The target is a bacterial class D sortase.

Target sequence: MKENIVFEIPSLGIKVPVLEGTDAKALQVSAGHFEGTGSLGHGNYCIAGHNSTIYAEIFNELDQIQIGDEMYLFDTDEKRTKYTYVVTEYKTVKPSDTWVLNDFGDDRLTVISCTDDGEYRQVVVGMLK

Starting minibinder sequence: NKEDDEEIRGGHPSFKALAFLYNIVKAFMEENPDLKVAGKTDEELEKILWDFLKNSKRARAIRRKYRMGLSDETIKAVVKVVIEQLRKQ

All structures and binding effects described here are computed predictions, not experimental measurements.

## Design 1: Leu18 and Lys65

With Leu18→Val and Lys65→Arg, the binder is predicted to be a far looser partner than the starting design, which remains the current lead. In the lead, Leu18 on helix 2 rests against target Phe34, Ser96 and Thr98, while Lys65 on helix 4 forms a salt bridge with target Glu35. The variant has no reliable bound pose. Arginine keeps the charge, so valine's shorter reach is a possible cause.

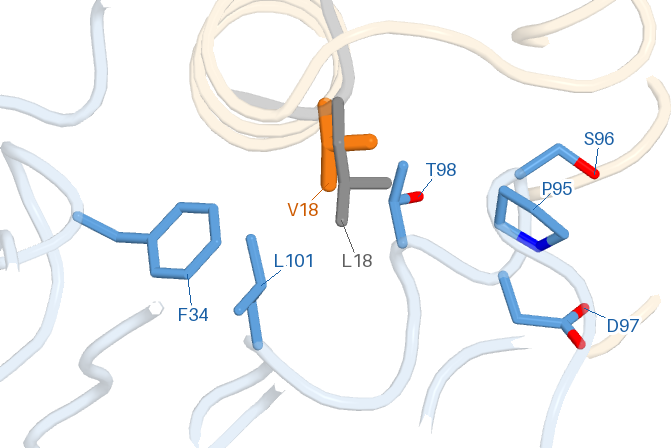
Leu18→Val near target Phe34, Ser96 and Thr98, with the old side chain gray, the new one orange and target residues blue. Throughout, dashed lines are the polar contacts of just the one model drawn; only those that persist from model to model count as bonds in the text.

## Design 2: Phe15 and Ala19

The predicted outcome of Phe15→Val and Ala19→Leu is a large loss of binding. On binder helix 2, Phe15 occupies a pocket lined by target Leu27, Phe34, Ala48, His50, Ile112, Ser113 and Arg121, and binder Ala19 also meets Phe34. No dependable complex emerges. Valine may underfill the pocket, while leucine may crowd its edge.

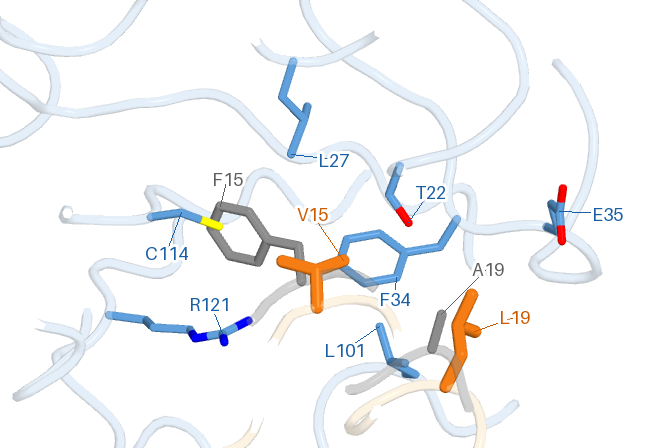
Phe15→Val and Ala19→Leu beside target Leu27, Phe34 and Arg121.

## Design 3: Phe15 and Gln85

With Phe15→Met and Gln85→Val in place, the binder is expected to bind far worse. Gln85, on binder helix 5, hydrogen-bonds to the backbone of target Ser96, Thr98 and Trp99 and to the Thr98 side chain. Valine's side chain cannot do this, and methionine lacks phenylalanine's flat ring. Either could explain why the variant cannot be placed with confidence.

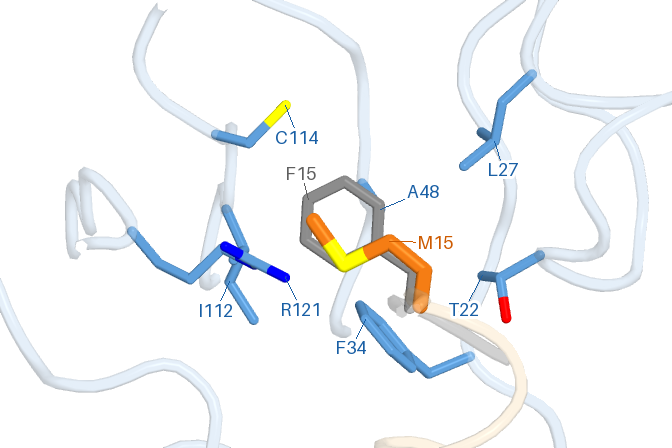
Phe15→Met among target Leu27, Phe34, Ala48 and Ile112.

## Design 4: Leu18 and Val81

Given Leu18→Asn and Val81→Asp, the binder is predicted to bind much less strongly, and its pose is uncertain. Asparagine puts a polar amide where leucine covers target Phe34. Aspartate adds a charge on helix 5, where valine only grazes target Ser96. Both groups may be costly to shield from water.

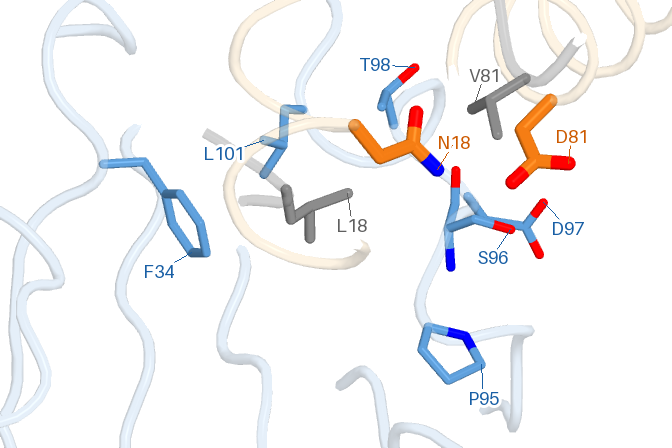
Leu18→Asn and Val81→Asp, overlaid on the lead's pose, near target Phe34, Ser96 and Thr98.

## Design 5: Phe15 and Gln85

Together, Phe15→Ala and Gln85→Lys sharply lower predicted affinity. With no trustworthy pose, the reasons are inferred: alanine would leave the pocket mostly empty, and lysine cannot both donate and accept hydrogen bonds along the target backbone as glutamine's amide can.

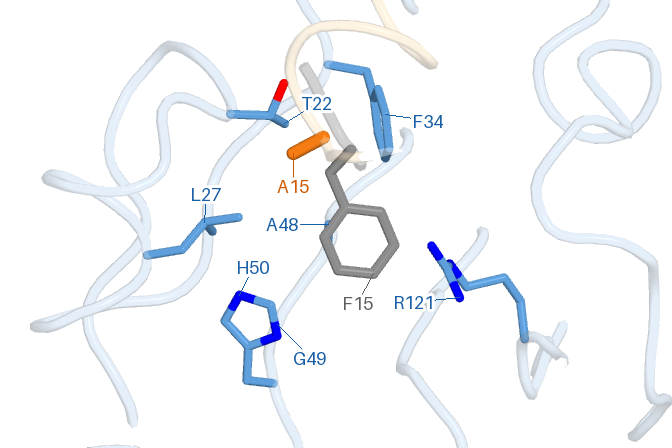
Phe15→Ala, overlaid on the lead's pose, near target Leu27, Phe34 and His50.

## Design 6: Gln85 and Lys88

Introducing Gln85→Phe and Lys88→Arg makes the binder a far looser predicted partner. In the lead, Lys88 on helix 5 pairs with target Asp97, which arginine could in principle also do. The variant's placement is unresolved, but losing the hydrogen bonds of binder Gln85 seems the likelier cost.

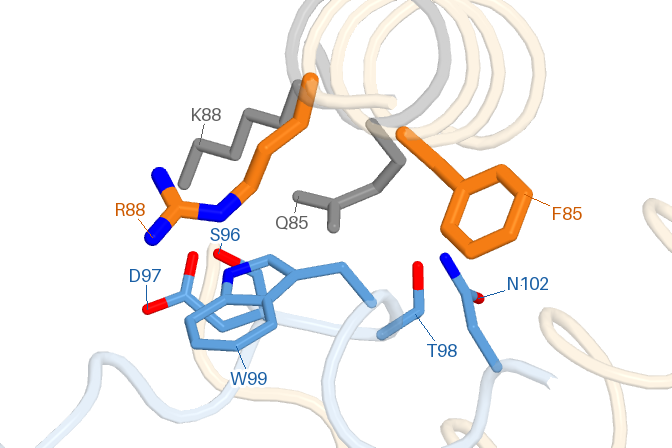
Gln85→Phe and Lys88→Arg beside target Ser96, Asp97, Thr98 and Trp99.

## Design 7: Leu18 and Lys65

The computed outcome of Leu18→Ile and Lys65→Arg is a loss of binding. Binder Arg65 keeps the salt bridge to target Glu35, and Ile18 holds target Phe34 and Thr98 while trading Ser96 for Asp97. Binder Pro13 loses target Pro95, Ser96 and Arg121, which new contacts with target Gly36 and Gly49 apparently do not offset. Design 1 differs only at position 18, so isoleucine is better tolerated there than valine.

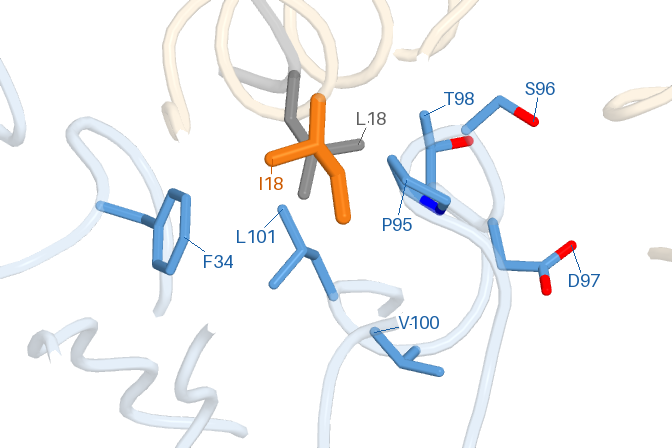
Leu18→Ile near target Phe34, Ser96, Asp97 and Thr98.

## Design 8: Phe15 and Gln85

Carrying Phe15→Val and Gln85→Tyr, the binder is expected to bind far worse, and no convincing pose appears. Valine again removes the ring from the pocket. Tyrosine can hydrogen-bond, but its hydroxyl probably lies too far out to stand in for glutamine's amide.

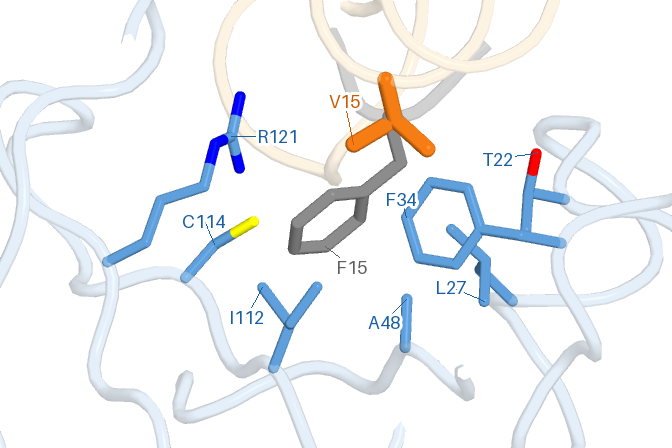
Phe15→Val among target Leu27, Phe34, Ala48 and Ile112.

## Design 9: Val25 and Gln85

After Val25→His and Gln85→Val, the binder is predicted to bind much less strongly. Position 25 on helix 2 merely shifts a glancing contact from target Thr98 to Asn102. Binder Val85 loses glutamine's hydrogen bonds and only brushes target Thr98, from which binder Tyr22 also separates. New hydrogen bonds to target Glu35 and Gly36 seem unable to compensate.

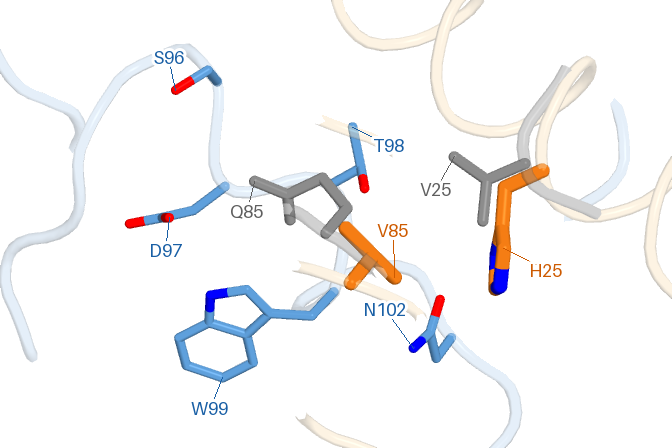
Gln85→Val and Val25→His near target Ser96, Thr98, Trp99 and Asn102.

## Design 10: His12 and Asn23

Together, His12→Lys and Asn23→His greatly raise predicted affinity. In the binder's loop, His12 simply lies against target Glu119, whereas the positively charged Lys12 forms a salt bridge with it. On helix 2, His23 turns a marginal contact with target Glu35 into a hydrogen bond to its backbone. Either may contribute, and both are carried forward in what is now the current lead.

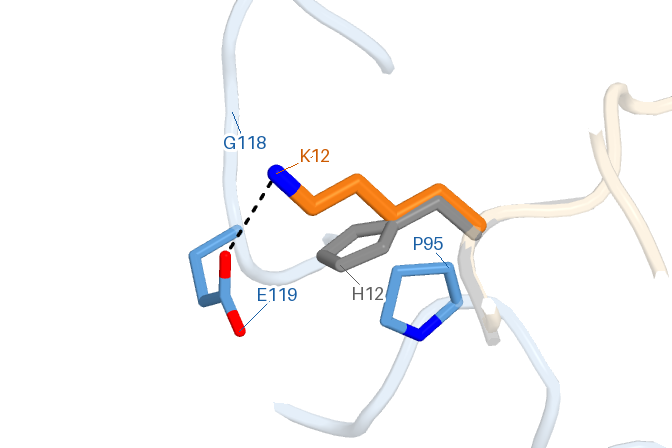
His12→Lys beside target Pro95, Gly118 and Glu119.

## Design 11: Leu18 and His23

With Leu18→Tyr and His23→Phe built in, the binder is modelled as a far looser partner than the current lead. No pose is reliable. Tyrosine may be too large for the space between target Phe34 and Thr98, and phenylalanine's ring cannot hydrogen-bond to the backbone of target Glu35.

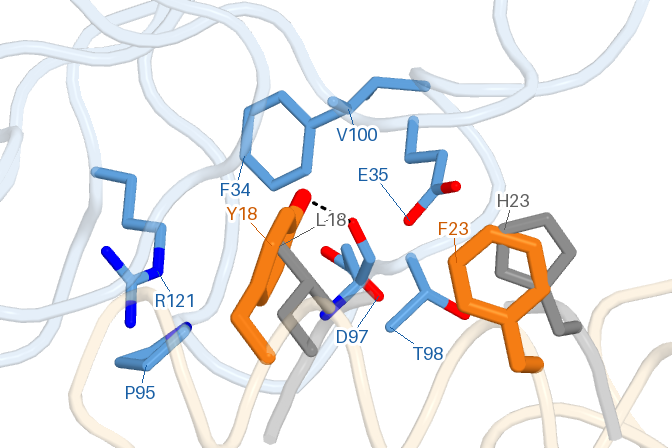
Leu18→Tyr and His23→Phe near target Phe34, Glu35 and Thr98.

## Design 12: Lys12 and Lys65

The predicted outcome of Lys12→Ile and Lys65→Tyr is a loss of binding. Binder Ile12 contacts target Pro95 instead of Glu119, and binder Tyr65 leans on target Glu35 and hydrogen-bonds to it. Both salt bridges disappear, as does the backbone hydrogen bond from binder Phe15 to target Thr22. This suggests that at least one of these glutamates prefers a positive partner.

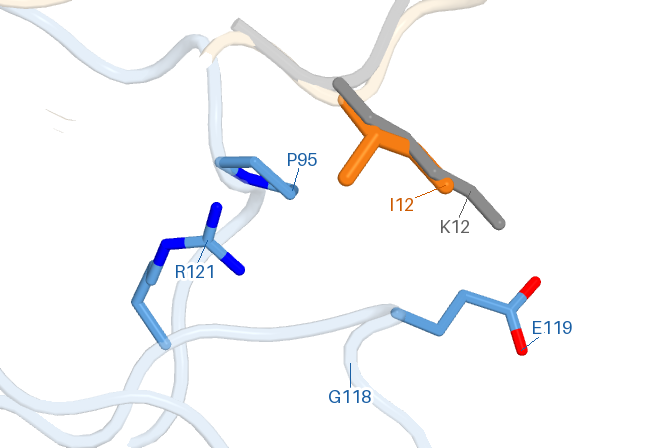
Lys12→Ile beside target Pro95, Glu119 and Arg121.

## Design 13: Phe15 and Leu18

With Phe15→Val and Leu18→Ala in place, the binder is expected to bind far worse. Both replacements shrink side chains on the face of helix 2 that covers target Phe34. The lost hydrophobic surface probably explains the lack of a well-defined complex.

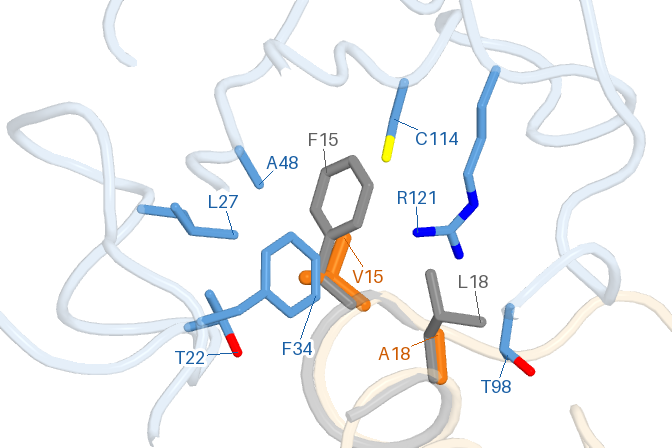
Phe15→Val and Leu18→Ala near target Leu27, Phe34 and Thr98.

## Design 14: Leu18 and Lys65

Given Leu18→Lys and Lys65→Arg, the binder is predicted to bind much less strongly, without a credible pose. Since binder Arg65 preserves its salt bridge in design 7, suspicion falls mainly on Lys18, which would bring a charge against the ring of target Phe34.

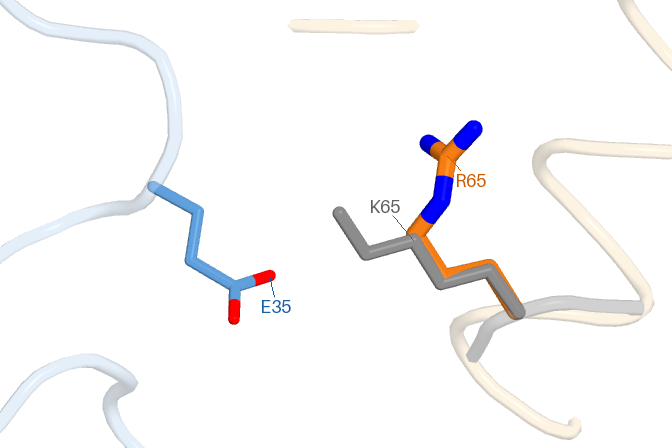
Lys65→Arg, overlaid on the lead's pose, beside target Glu35.

## Design 15: Pro13 and Gln85

Together, Pro13→Leu and Gln85→Val sharply lower computed affinity. In the binder's loop, Leu13 retains proline's contacts with target Pro95, Ser96 and Arg121. Binder Val85 only skims target Ser96 and Thr98, so its missing hydrogen bonds are a likely cause. Other losses may also matter: binder Lys12, Leu18 and Tyr22 release target Glu119, Ser96 and Thr37, respectively.

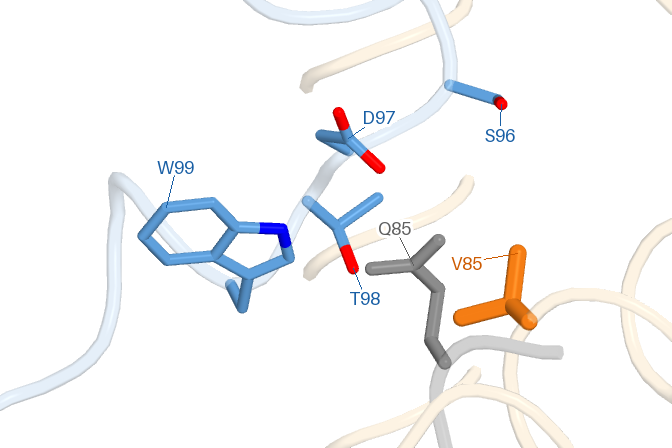
Gln85→Val beside target Ser96, Asp97, Thr98 and Trp99.

## Design 16: Phe15 and Tyr22

Introducing Phe15→Tyr and Tyr22→Gly makes the binder a far looser predicted partner, with no dependable placement. Glycine removes the ring that lies on target Thr37, Thr98 and Leu101 and may destabilize binder helix 2. The added hydroxyl at position 15 may suit the pocket poorly, but its effect cannot be separated.

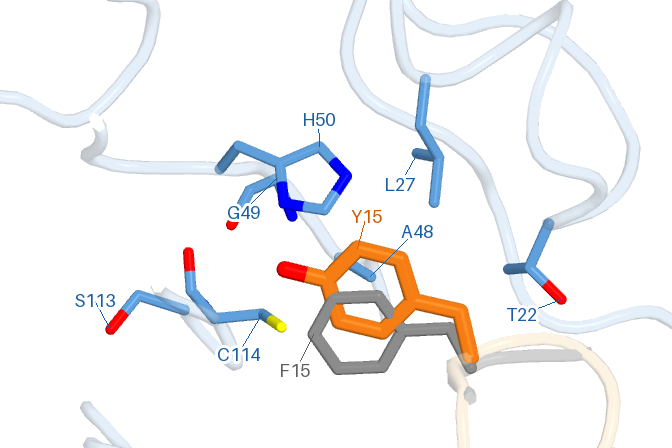
Phe15→Tyr, overlaid on the lead's pose, among target Leu27, Ala48, His50 and Cys114.

## Design 17: Pro13 and Gln85

The modelled outcome of Pro13→Asp and Gln85→Tyr is a large loss of binding. The pose shifts, and binder Asp13 leaves proline's site for target Tyr55. Binder Tyr85 rests on target Trp99 and hydrogen-bonds to Asn102, giving up glutamine's bonds to the backbone. The salt bridge to target Glu119 and the hydrogen bond to target Thr22 also break, and the new packing appears a poor exchange.

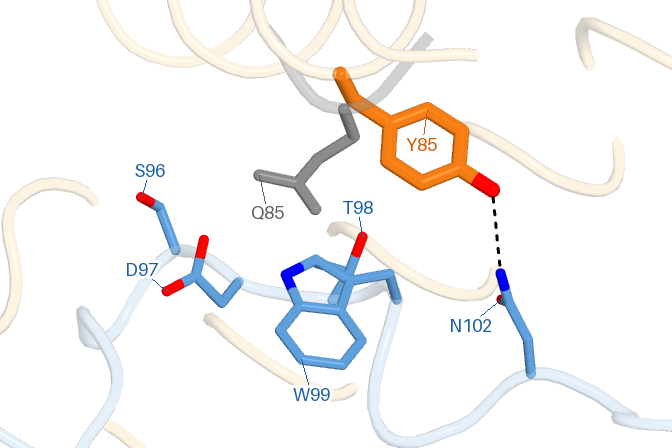
Gln85→Tyr near target Thr98, Trp99 and Asn102.

## Design 18: Asn1 and Val81

With Asn1→Ser and Val81→Ile in place, the binder is expected to bind better, and both replacements join the current lead. Position 1 makes no lasting target contact in either form, and Ile81 sits against target Ser96 just as Val81 does. Isoleucine may fill that space more snugly, but the contacts do not explain the gain.

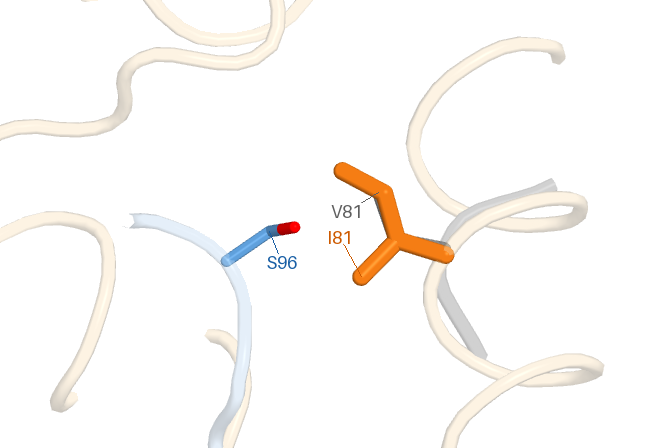
Val81→Ile beside target Ser96.

## The resulting binder

Design 18 is the best overall and is predicted to bind far better than the start. It carries Asn1→Ser, His12→Lys, Asn23→His and Val81→Ile, and its interface is modelled with confidence.

Final sequence: SKEDDEEIRGGKPSFKALAFLYHIVKAFMEENPDLKVAGKTDEELEKILWDFLKNSKRARAIRRKYRMGLSDETIKAVVKIVIEQLRKQ

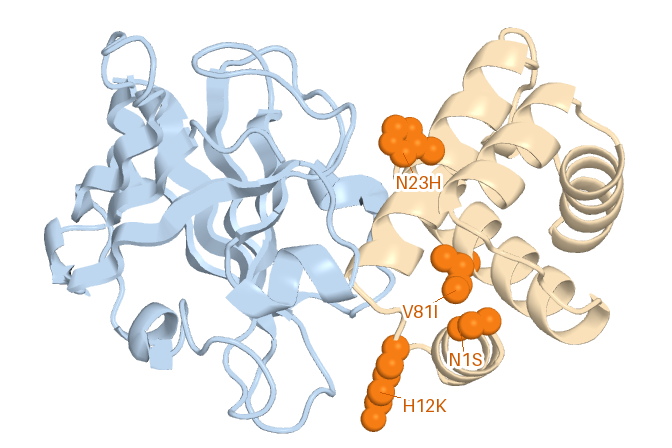
The final complex, with the target pale blue, the binder pale orange and side chains that differ from the start as orange spheres.

## What the predictions favor

The predictions favor a closely fitted hydrophobic face on binder helix 2: Phe15 in the pocket, Leu18 and a small Ala19 against target Phe34, and Tyr22 over target Thr37, Thr98 and Leu101. On helix 5, they favor the Gln85 amide against the backbone of target Ser96, Thr98 and Trp99, with binder Ile81 nearby.

Around this center, they favor positive side chains at binder positions 12, 65 and 88, facing target Glu119, Glu35 and Asp97, respectively. Binder His23 and Tyr66 add hydrogen bonds to target Glu35, while binder Pro13 rests on target Pro95 and Ser96.

The changes to avoid are smaller or nonaromatic residues at position 15, shorter, polar or bulkier ones at 18, and loss of the amide at 85. Every design that alters one of these positions has weaker predicted binding, although replacements come in pairs, so each position's share remains an inference.